The starting design is a 121-residue nanobody directed against an aminopeptidase from Halobacteria, or possibly one domain of that enzyme.

Target sequence: MSDDGTAPEGIDTDGLALTYEEHERLKSLLHGNRFRTIAYAERRYLVLGAGGDGDVADRRMRVYDRLESRPDATAFRLEDFELTPDELALWASLYEHLCDRATHVVLVVEDYEGGYVWEMGYLFHENVRGKVWVLKRTYDDEKTERTRYDNGMAASHLRLLENADRTHRWRDGDDLERALERVP

Starting nanobody: QVQLVESGGGLVQAGGSLRLSCAASGFTGRILAMHWYRQAPGKEREWVAAIIFTNSSRHYADSVKGRFTISRDNAKNTVYLQMNSLKPEDTAVYYCNVNYRDSSGNMKEYWGQGTQVTVSA

Predicted structure:
Amino acid sequence: MSDDGTAPEGIDTDGLALTYEEHERLKSLLHGNRFRTIAYAERRYLVLGAGGDGDVADRRMRVYDRLESRPDATAFRLEDFELTPDELALWASLYEHLCDRATHVVLVVEDYEGGYVWEMGYLFHENVRGKVWVLKRTYDDEKTERTRYDNGMAASHLRLLENADRTHRWRDGDDLERALERVP
Amino acid sequence: QVQLVESGGGLVQAGGSLRLSCAASGFTGRILAMHWYRQAPGKEREWVAAIIFTNSSRHYADSVKGRFTISRDNAKNTVYLQMNSLKPEDTAVYYCNVNYRDSSGNMKEYWGQGTQVTVSA
Repeated sequence: MSDDGTAPEGIDTDGLALTYEEHERLKSLLHGNRFRTIAYAERRYLVLGAGGDGDVADRRMRVYDRLESRPDATAFRLEDFELTPDELALWASLYEHLCDRATHVVLVVEDYEGGYVWEMGYLFHENVRGKVWVLKRTYDDEKTERTRYDNGMAASHLRLLENADRTHRWRDGDDLERALERVP
Repeated sequence: QVQLVESGGGLVQAGGSLRLSCAASGFTGRILAMHWYRQAPGKEREWVAAIIFTNSSRHYADSVKGRFTISRDNAKNTVYLQMNSLKPEDTAVYYCNVNYRDSSGNMKEYWGQGTQVTVSA
């Protein structure tokens, strides 16, 4: 996730403008139990997707639960770290650390609206892109499909992440479970 | 309200054994893991052991491997730390910690008050 008005990503990202307090808080998070638990799992699943309430959130939670139950595995989400919405630089730094620690980044997509669009920039980095898995919903009605995915920027970015071997389509909750089984 | 209560600490001679208990109560969601930490005077709190509730795996710091065993009582939300072959270096306040996910899916972390373990030479 790049900073507005700064040089292209990669030139200034190591120098993200974290305050001293933000640096100290980041160190605390990185040395906390959540990161320790991640370190002790052979398979480390970062789950991305729209948050909120309702069926969408329930489906994402099912993915999280199933991945967490796998042998020698842990699942984690950015929300697990209790950052406030206005801590943007800290969010970006933590997100990058989580992507780096993950063995798999699992992106659950039902539409292109919602907060996870802002997370996509780092997924294109060479050390992350190859571990991205996309569980993308298919809608039977073409009008609905178009409506849910009619976002030019998100569509362009997701298309670059959607490797045929690592993108699995699903229609309902049972299909989602089957699609998830194809994530190693 | 979530509460963690440690017990079983005390004074023991080097080479001896103690069994710590951590009883968890007040949870309305799912416990994901329970940990033991310790803090010696003048030192930073250090992780000792963990048991992962979702897959039953157990993990230990190198300094305690082979001497300490973490276990749980499945009928109760209680975790134990069996400490054998104790050394003076094991002297510390031992803390229980839980990673817990509430019914809304939010990850929470809670700490106990600690129990003192003193190992005399």

Residues are numbered sequentially along each chain, without an antibody numbering scheme. All structures and outcomes here come from computation, and although plausible, they remain untested predictions.

The nanobody sits against a largely helical surface. Its His35, Tyr37, Asn97 and Glu109 gather around target Asn33, while its Trp47 and His59 lie against target Tyr40. In CDR2, Thr54 touches target Glu68. In CDR3, Arg101 forms a salt bridge with target Asp65, and Met107 rests on target Arg34 and Asp80. Each trial mutates the baseline, the best design up to that point.

## Trial 1: position 35

H35L gives a large predicted loss. His35, in CDR1, packs against target Asn33, and with leucine there the model finds no reliable binding arrangement. Leucine offers bulk but cannot hydrogen bond through its side chain, so this polar part of the target probably favors the flat, polar imidazole. The baseline keeps histidine.

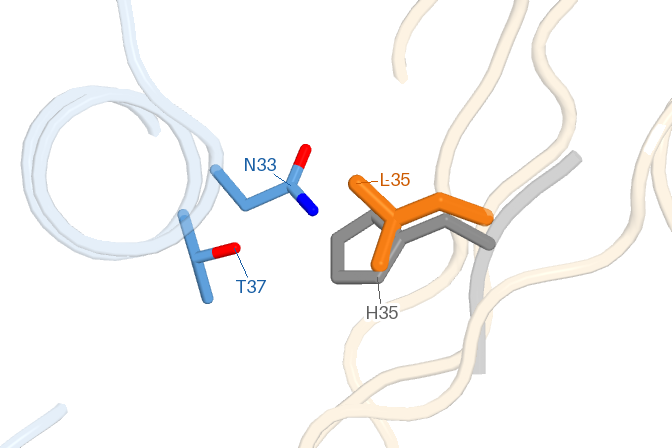
H35L beside target Asn33 and Thr37, with the old side chain in gray, the new one in orange and target residues in blue. Only one of the repeated predictions is pictured each time, with dashes for its possible hydrogen bonds; some don't hold up in repeat predictions, and the text doesn't count them.

## Trial 2: position 59

H59V leads to a predicted loss and is set aside. His59, in CDR2, lies against target Tyr40, whereas the valine variant has no well-defined placement. A short, branched side chain may be unable to cover the tyrosine as a ring does.

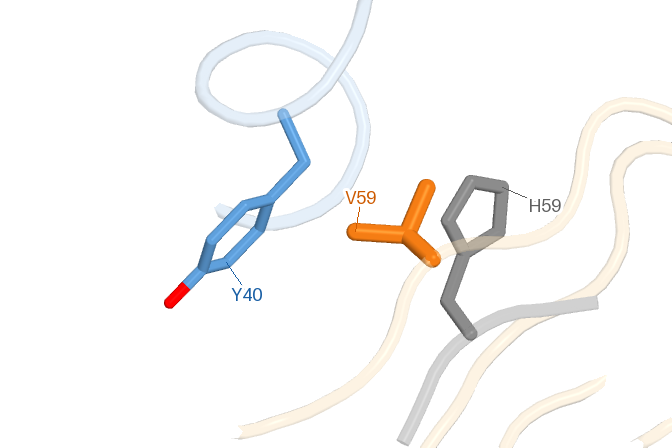
H59V with target Tyr40.

## Trial 3: positions 52, 54 and 107

I52L + T54K + M107W produces a predicted gain and becomes the baseline. Leu52 reaches target Tyr40, where isoleucine had no stable partner. Thr54 merely rested on target Glu68, but Lys54 hydrogen bonds to the backbone of target Glu68, Arg70 and Ala73. An ammonium group suits such a cluster of carbonyl oxygens at the end of a helix.

Trp107 retains methionine's packing against target Arg34 and Asp80, though without the backbone hydrogen bond to Arg34, and binder Glu109 draws away from target Asn33. The gain cannot be assigned to any one mutation.

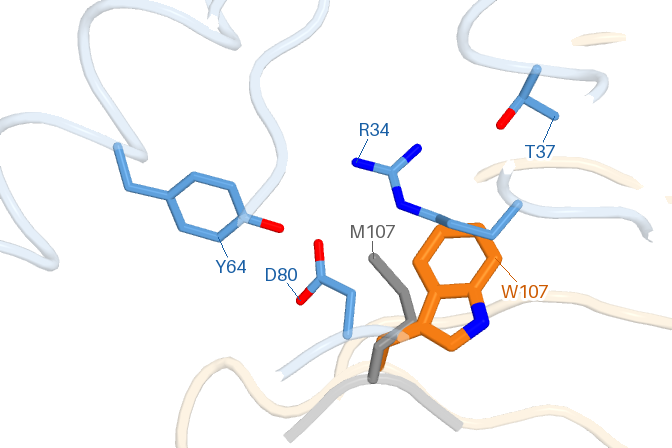
M107W with target Arg34, Thr37, Tyr64 and Asp80.

## Trial 4: positions 54, 107 and 108

K54R + W107L + K108R brings a large predicted loss, and none of it is retained. No dependable complex emerges. Arginine's broad guanidinium may fit poorly among the target carbonyls that received Lys54, and leucine offers target Arg34 less surface than Trp107 did. Binder Lys108 only grazed target Glu82, making it a less obvious cause, but the effects are not separable.

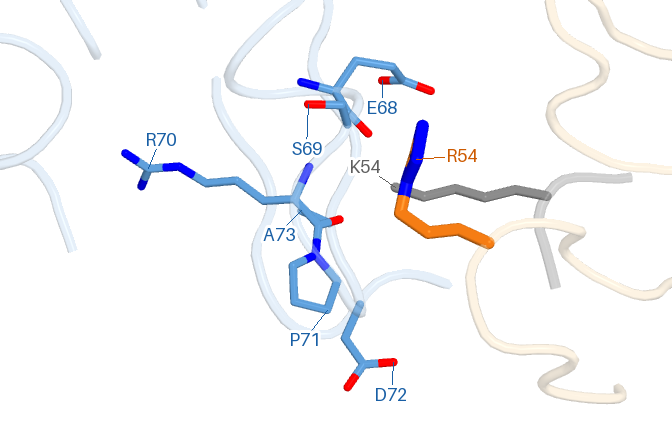
K54R with the target segment from Glu68 to Ala73.

## Trial 5: positions 97, 105 and 108

The outcome of N97Q + G105E + K108N is a predicted loss, so the baseline stands. Gln97 preserves the hydrogen bond to target Asn33 and adds packing, although binder His35 stops packing there. Asn108, like the lysine before it, is marginal. Glu105 contacts target Met61 and Tyr64, which glycine only skirted, but places its negative charge near target Asp65. That repulsion may outweigh new contacts elsewhere, including a salt bridge from binder Arg30 to target Glu68.

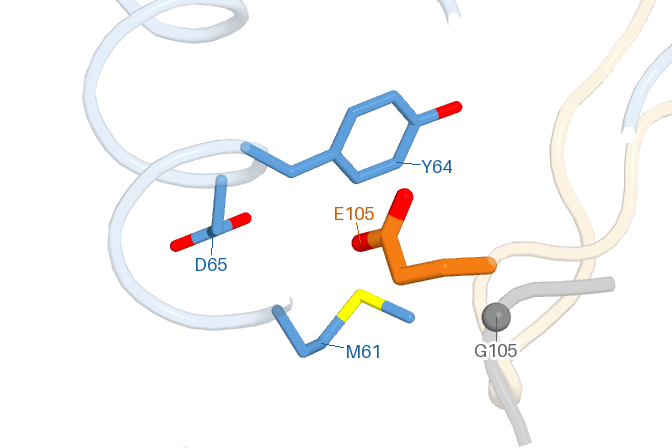
G105E with target Met61, Tyr64 and Asp65.

## Trial 6: position 106

N106Q leaves the prediction essentially unchanged and is not adopted. Asn106 brushes target Arg77, while the longer glutamine reaches the backbone of target Glu79. This hydrogen bond may add little because water can satisfy the same groups.

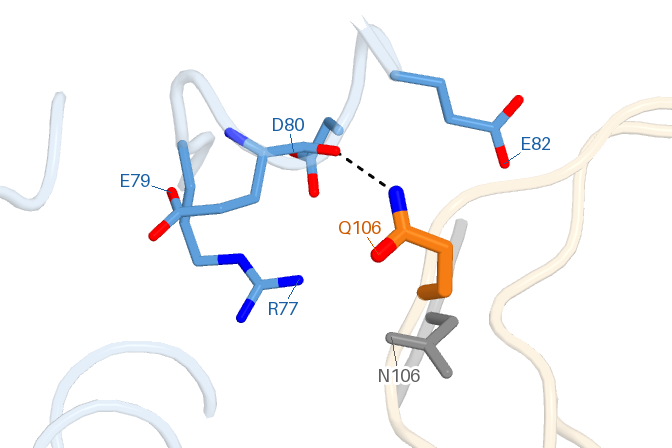
N106Q with target Arg77, Glu79, Asp80 and Glu82.

## Trial 7: position 101

R101V results in a predicted loss, and arginine stays. In this baseline, Arg101 packs on target Tyr64 and pairs with target Asp80, despite the like charge of target Arg77 nearby. Valine keeps the tyrosine contact but gives up the salt bridge, and binder Trp47 loses contact with target Tyr40. Packing alone appears insufficient at position 101.

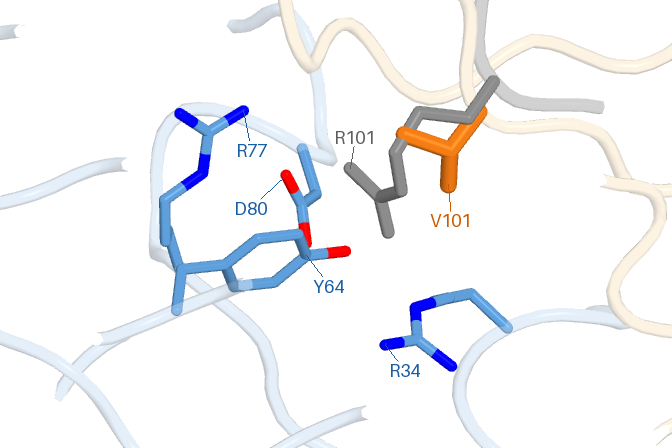
R101V with target Arg34, Tyr64, Arg77 and Asp80.

## Trial 8: position 106

N106F makes no appreciable predicted difference and is not carried forward. Phenylalanine packs against target Arg77, which asparagine hardly met. Aromatic rings often pair well with arginine, but the similar outcomes for amide and ring suggest that position 106 contributes little.

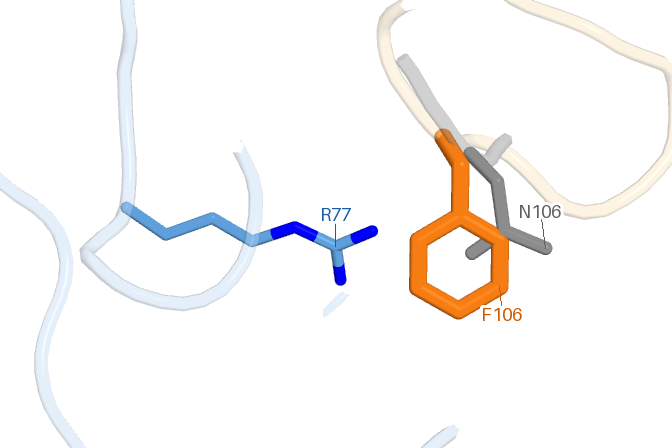
N106F with target Arg77.

## Trial 9: position 109

E109D yields a predicted gain and joins the baseline. Glu109 had only slight contact with target Asn33, whereas aspartate hydrogen bonds to it and forms a salt bridge with target Arg34. The shorter side chain presumably holds the same charge in a better place. Nearby, binder Ala33 and His35 engage target Thr37, and binder Tyr37 moves its hydrogen bond from the side chain of target Asn33 to the backbone.

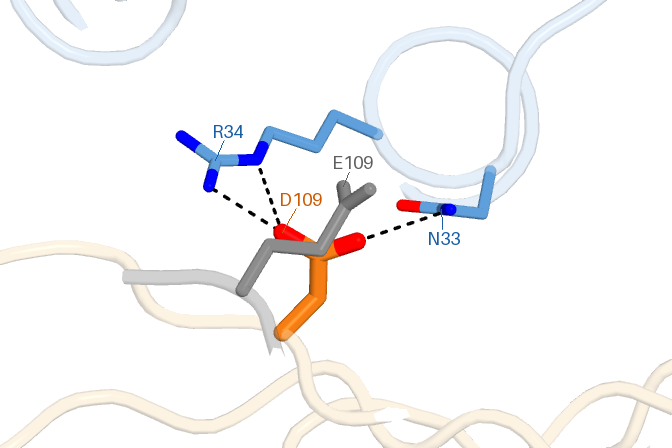
E109D with target Asn33 and Arg34.

## Trial 10: positions 59, 105 and 107

With H59S + G105N + W107I comes a large predicted loss, and the baseline is unchanged. The model cannot place this variant with confidence. Serine removes the ring that met target Tyr40, and isoleucine replaces an indole that now spans target Arg34, Thr37, Ile38 and Asp80. Asparagine may also constrain the loop at Gly105, which lay only lightly against the target. Any of these could contribute.

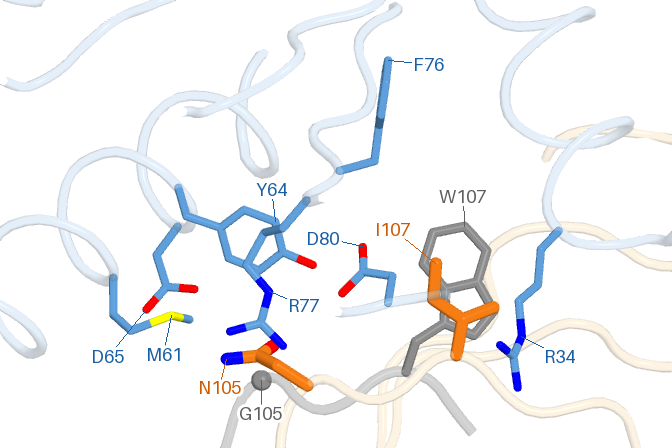
W107I and G105N with target residues including Arg34, Tyr64, Arg77 and Asp80.

## Trial 11: positions 32, 54 and 104

L32R + K54H + S104F causes a large predicted loss and is discarded. Arg32 forms a salt bridge with target Glu68, which leucine scarcely reached. His54, however, sits against target Pro71 and Asp72, without lysine's bridge to Glu68 or its bonds to the carbonyl cluster. Phe104 finds no lasting partner where serine grazed target Met61, and binder Asn99 loses its hydrogen bonds to target Asn33 and Thr37. The new ion pair seems not to compensate, though no mutation is tested alone.

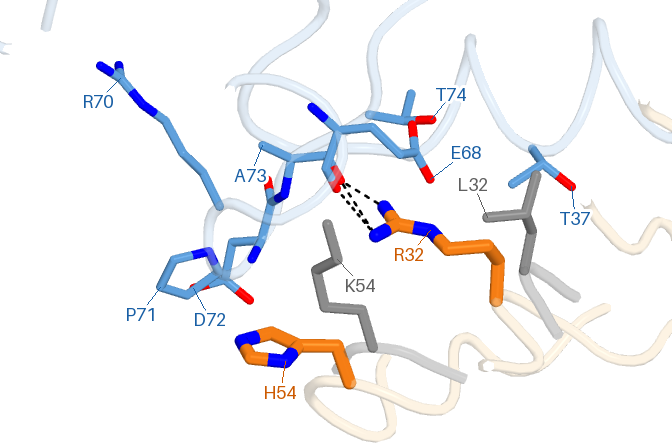
K54H and L32R with target residues including Thr37, Glu68, Pro71 and Asp72.

## Trial 12: position 32

L32S gives a predicted loss, so leucine remains. Leu32 is only lightly in touch with target Thr37 and Glu68, and serine with Thr37 alone, which explains little. The effect may be indirect: binder Asn97 and Asn99 lose contacts with target Asn33, even as binder Arg101 gains a salt bridge with target Asp65.

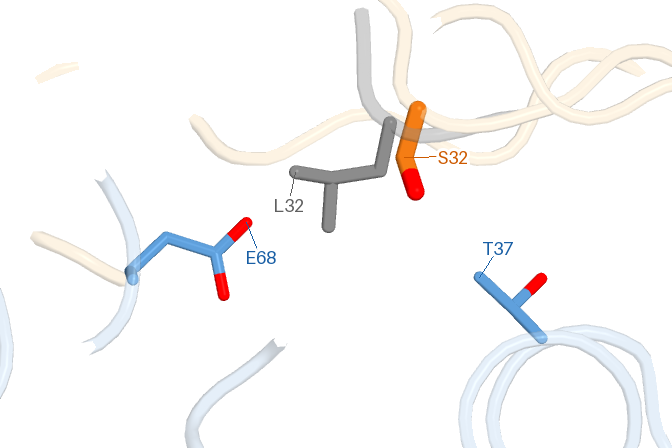
L32S with target Thr37 and Glu68.

## Trial 13: position 30

R30K incurs a predicted loss despite conserving charge, and is dropped. Arg30 just reaches target Glu68, while lysine has no consistent contact. Elsewhere, binder Asp109 loses its bridge to target Arg34 and binder Asn97 its packing on target Asn33. These changes may matter more, but the contacts do not show how they arise.

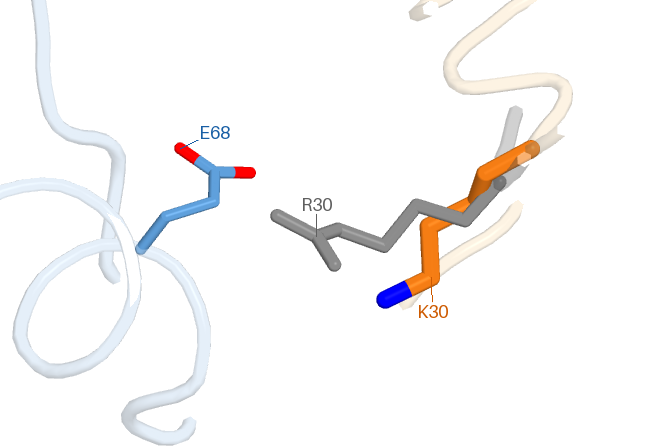
R30K with target Glu68.

## Trial 14: position 101

R101K delivers a predicted gain and enters the baseline. Both side chains pack on target Tyr64 and hydrogen bond to it and to the backbone of target Ala75. Lysine, however, pairs with target Glu68 instead of Asp80 and also packs against it, while binder Leu32 settles onto target Thr37. Together with the valine result, this suggests that the site favors a long, positive side chain, with lysine's compact tip fitting better.

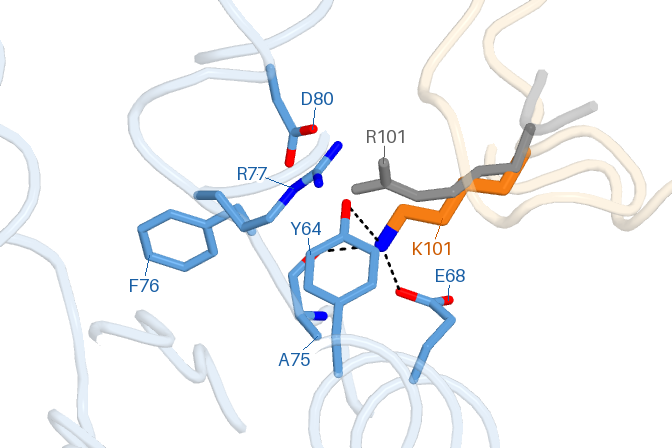
R101K with target residues including Tyr64, Glu68, Ala75 and Asp80.

## Trial 15: position 105

G105R shows a predicted loss, and glycine is kept. Arginine packs on target Met61 and Tyr64, which glycine barely approaches, and forms a salt bridge with target Asp65. Meanwhile, binder His35 and Tyr37 lose their bonds to the backbone of target Asn33, and binder Lys54 loses its bridge to target Glu68. Since both charges fare poorly at 105, albeit glutamate alongside other mutations, glycine's small size or flexibility may matter more than charge.

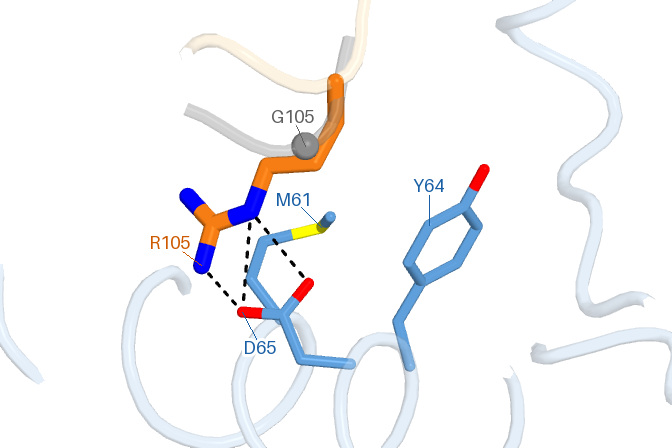
G105R with target Met61, Tyr64 and Asp65.

## The resulting design

The best design is that of trial 14, carrying I52L + T54K + R101K + M107W + E109D. It represents a large predicted gain over the start, and its interface is modelled with confidence.

Final nanobody: QVQLVESGGGLVQAGGSLRLSCAASGFTGRILAMHWYRQAPGKEREWVAAILFKNSSRHYADSVKGRFTISRDNAKNTVYLQMNSLKPEDTAVYYCNVNYKDSSGNWKDYWGQGTQVTVSA

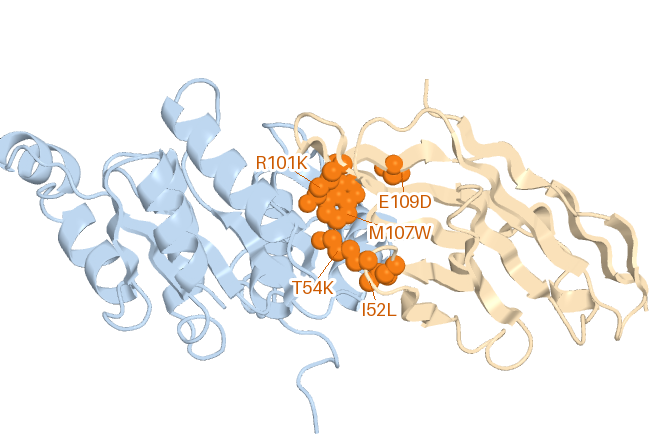
The whole final complex, with the target in pale blue, the binder in pale orange and side chains that differ from the start as orange spheres.

## What the target favors

Around target Asn33, Arg34 and Thr37, the predictions favor closely fitted polar side chains: binder His35, Tyr37, Asn97 and Asn99, with a short acid at 109. Target Tyr40 is covered by rings at binder positions 47 and 59 and by Leu52. At the acidic helix bearing target Asp65 and Glu68, the preferred binder residues are Arg30 and Lys101, with Lys54 meeting the carbonyls at the helix end. Binder Trp107 provides a broad surface from target Arg34 to Asp80, although the evidence for positions 52, 54 and 107 comes only from combined mutations.

The predictions argue against aliphatic replacements for binder His35, His59 or the charge at 101, against shrinking Leu32 to serine, and against bulky side chains at Gly105. Position 106 appears indifferent. Arginine and lysine are not interchangeable here, and an added salt bridge is not expected to help if it disturbs the network around target Asn33.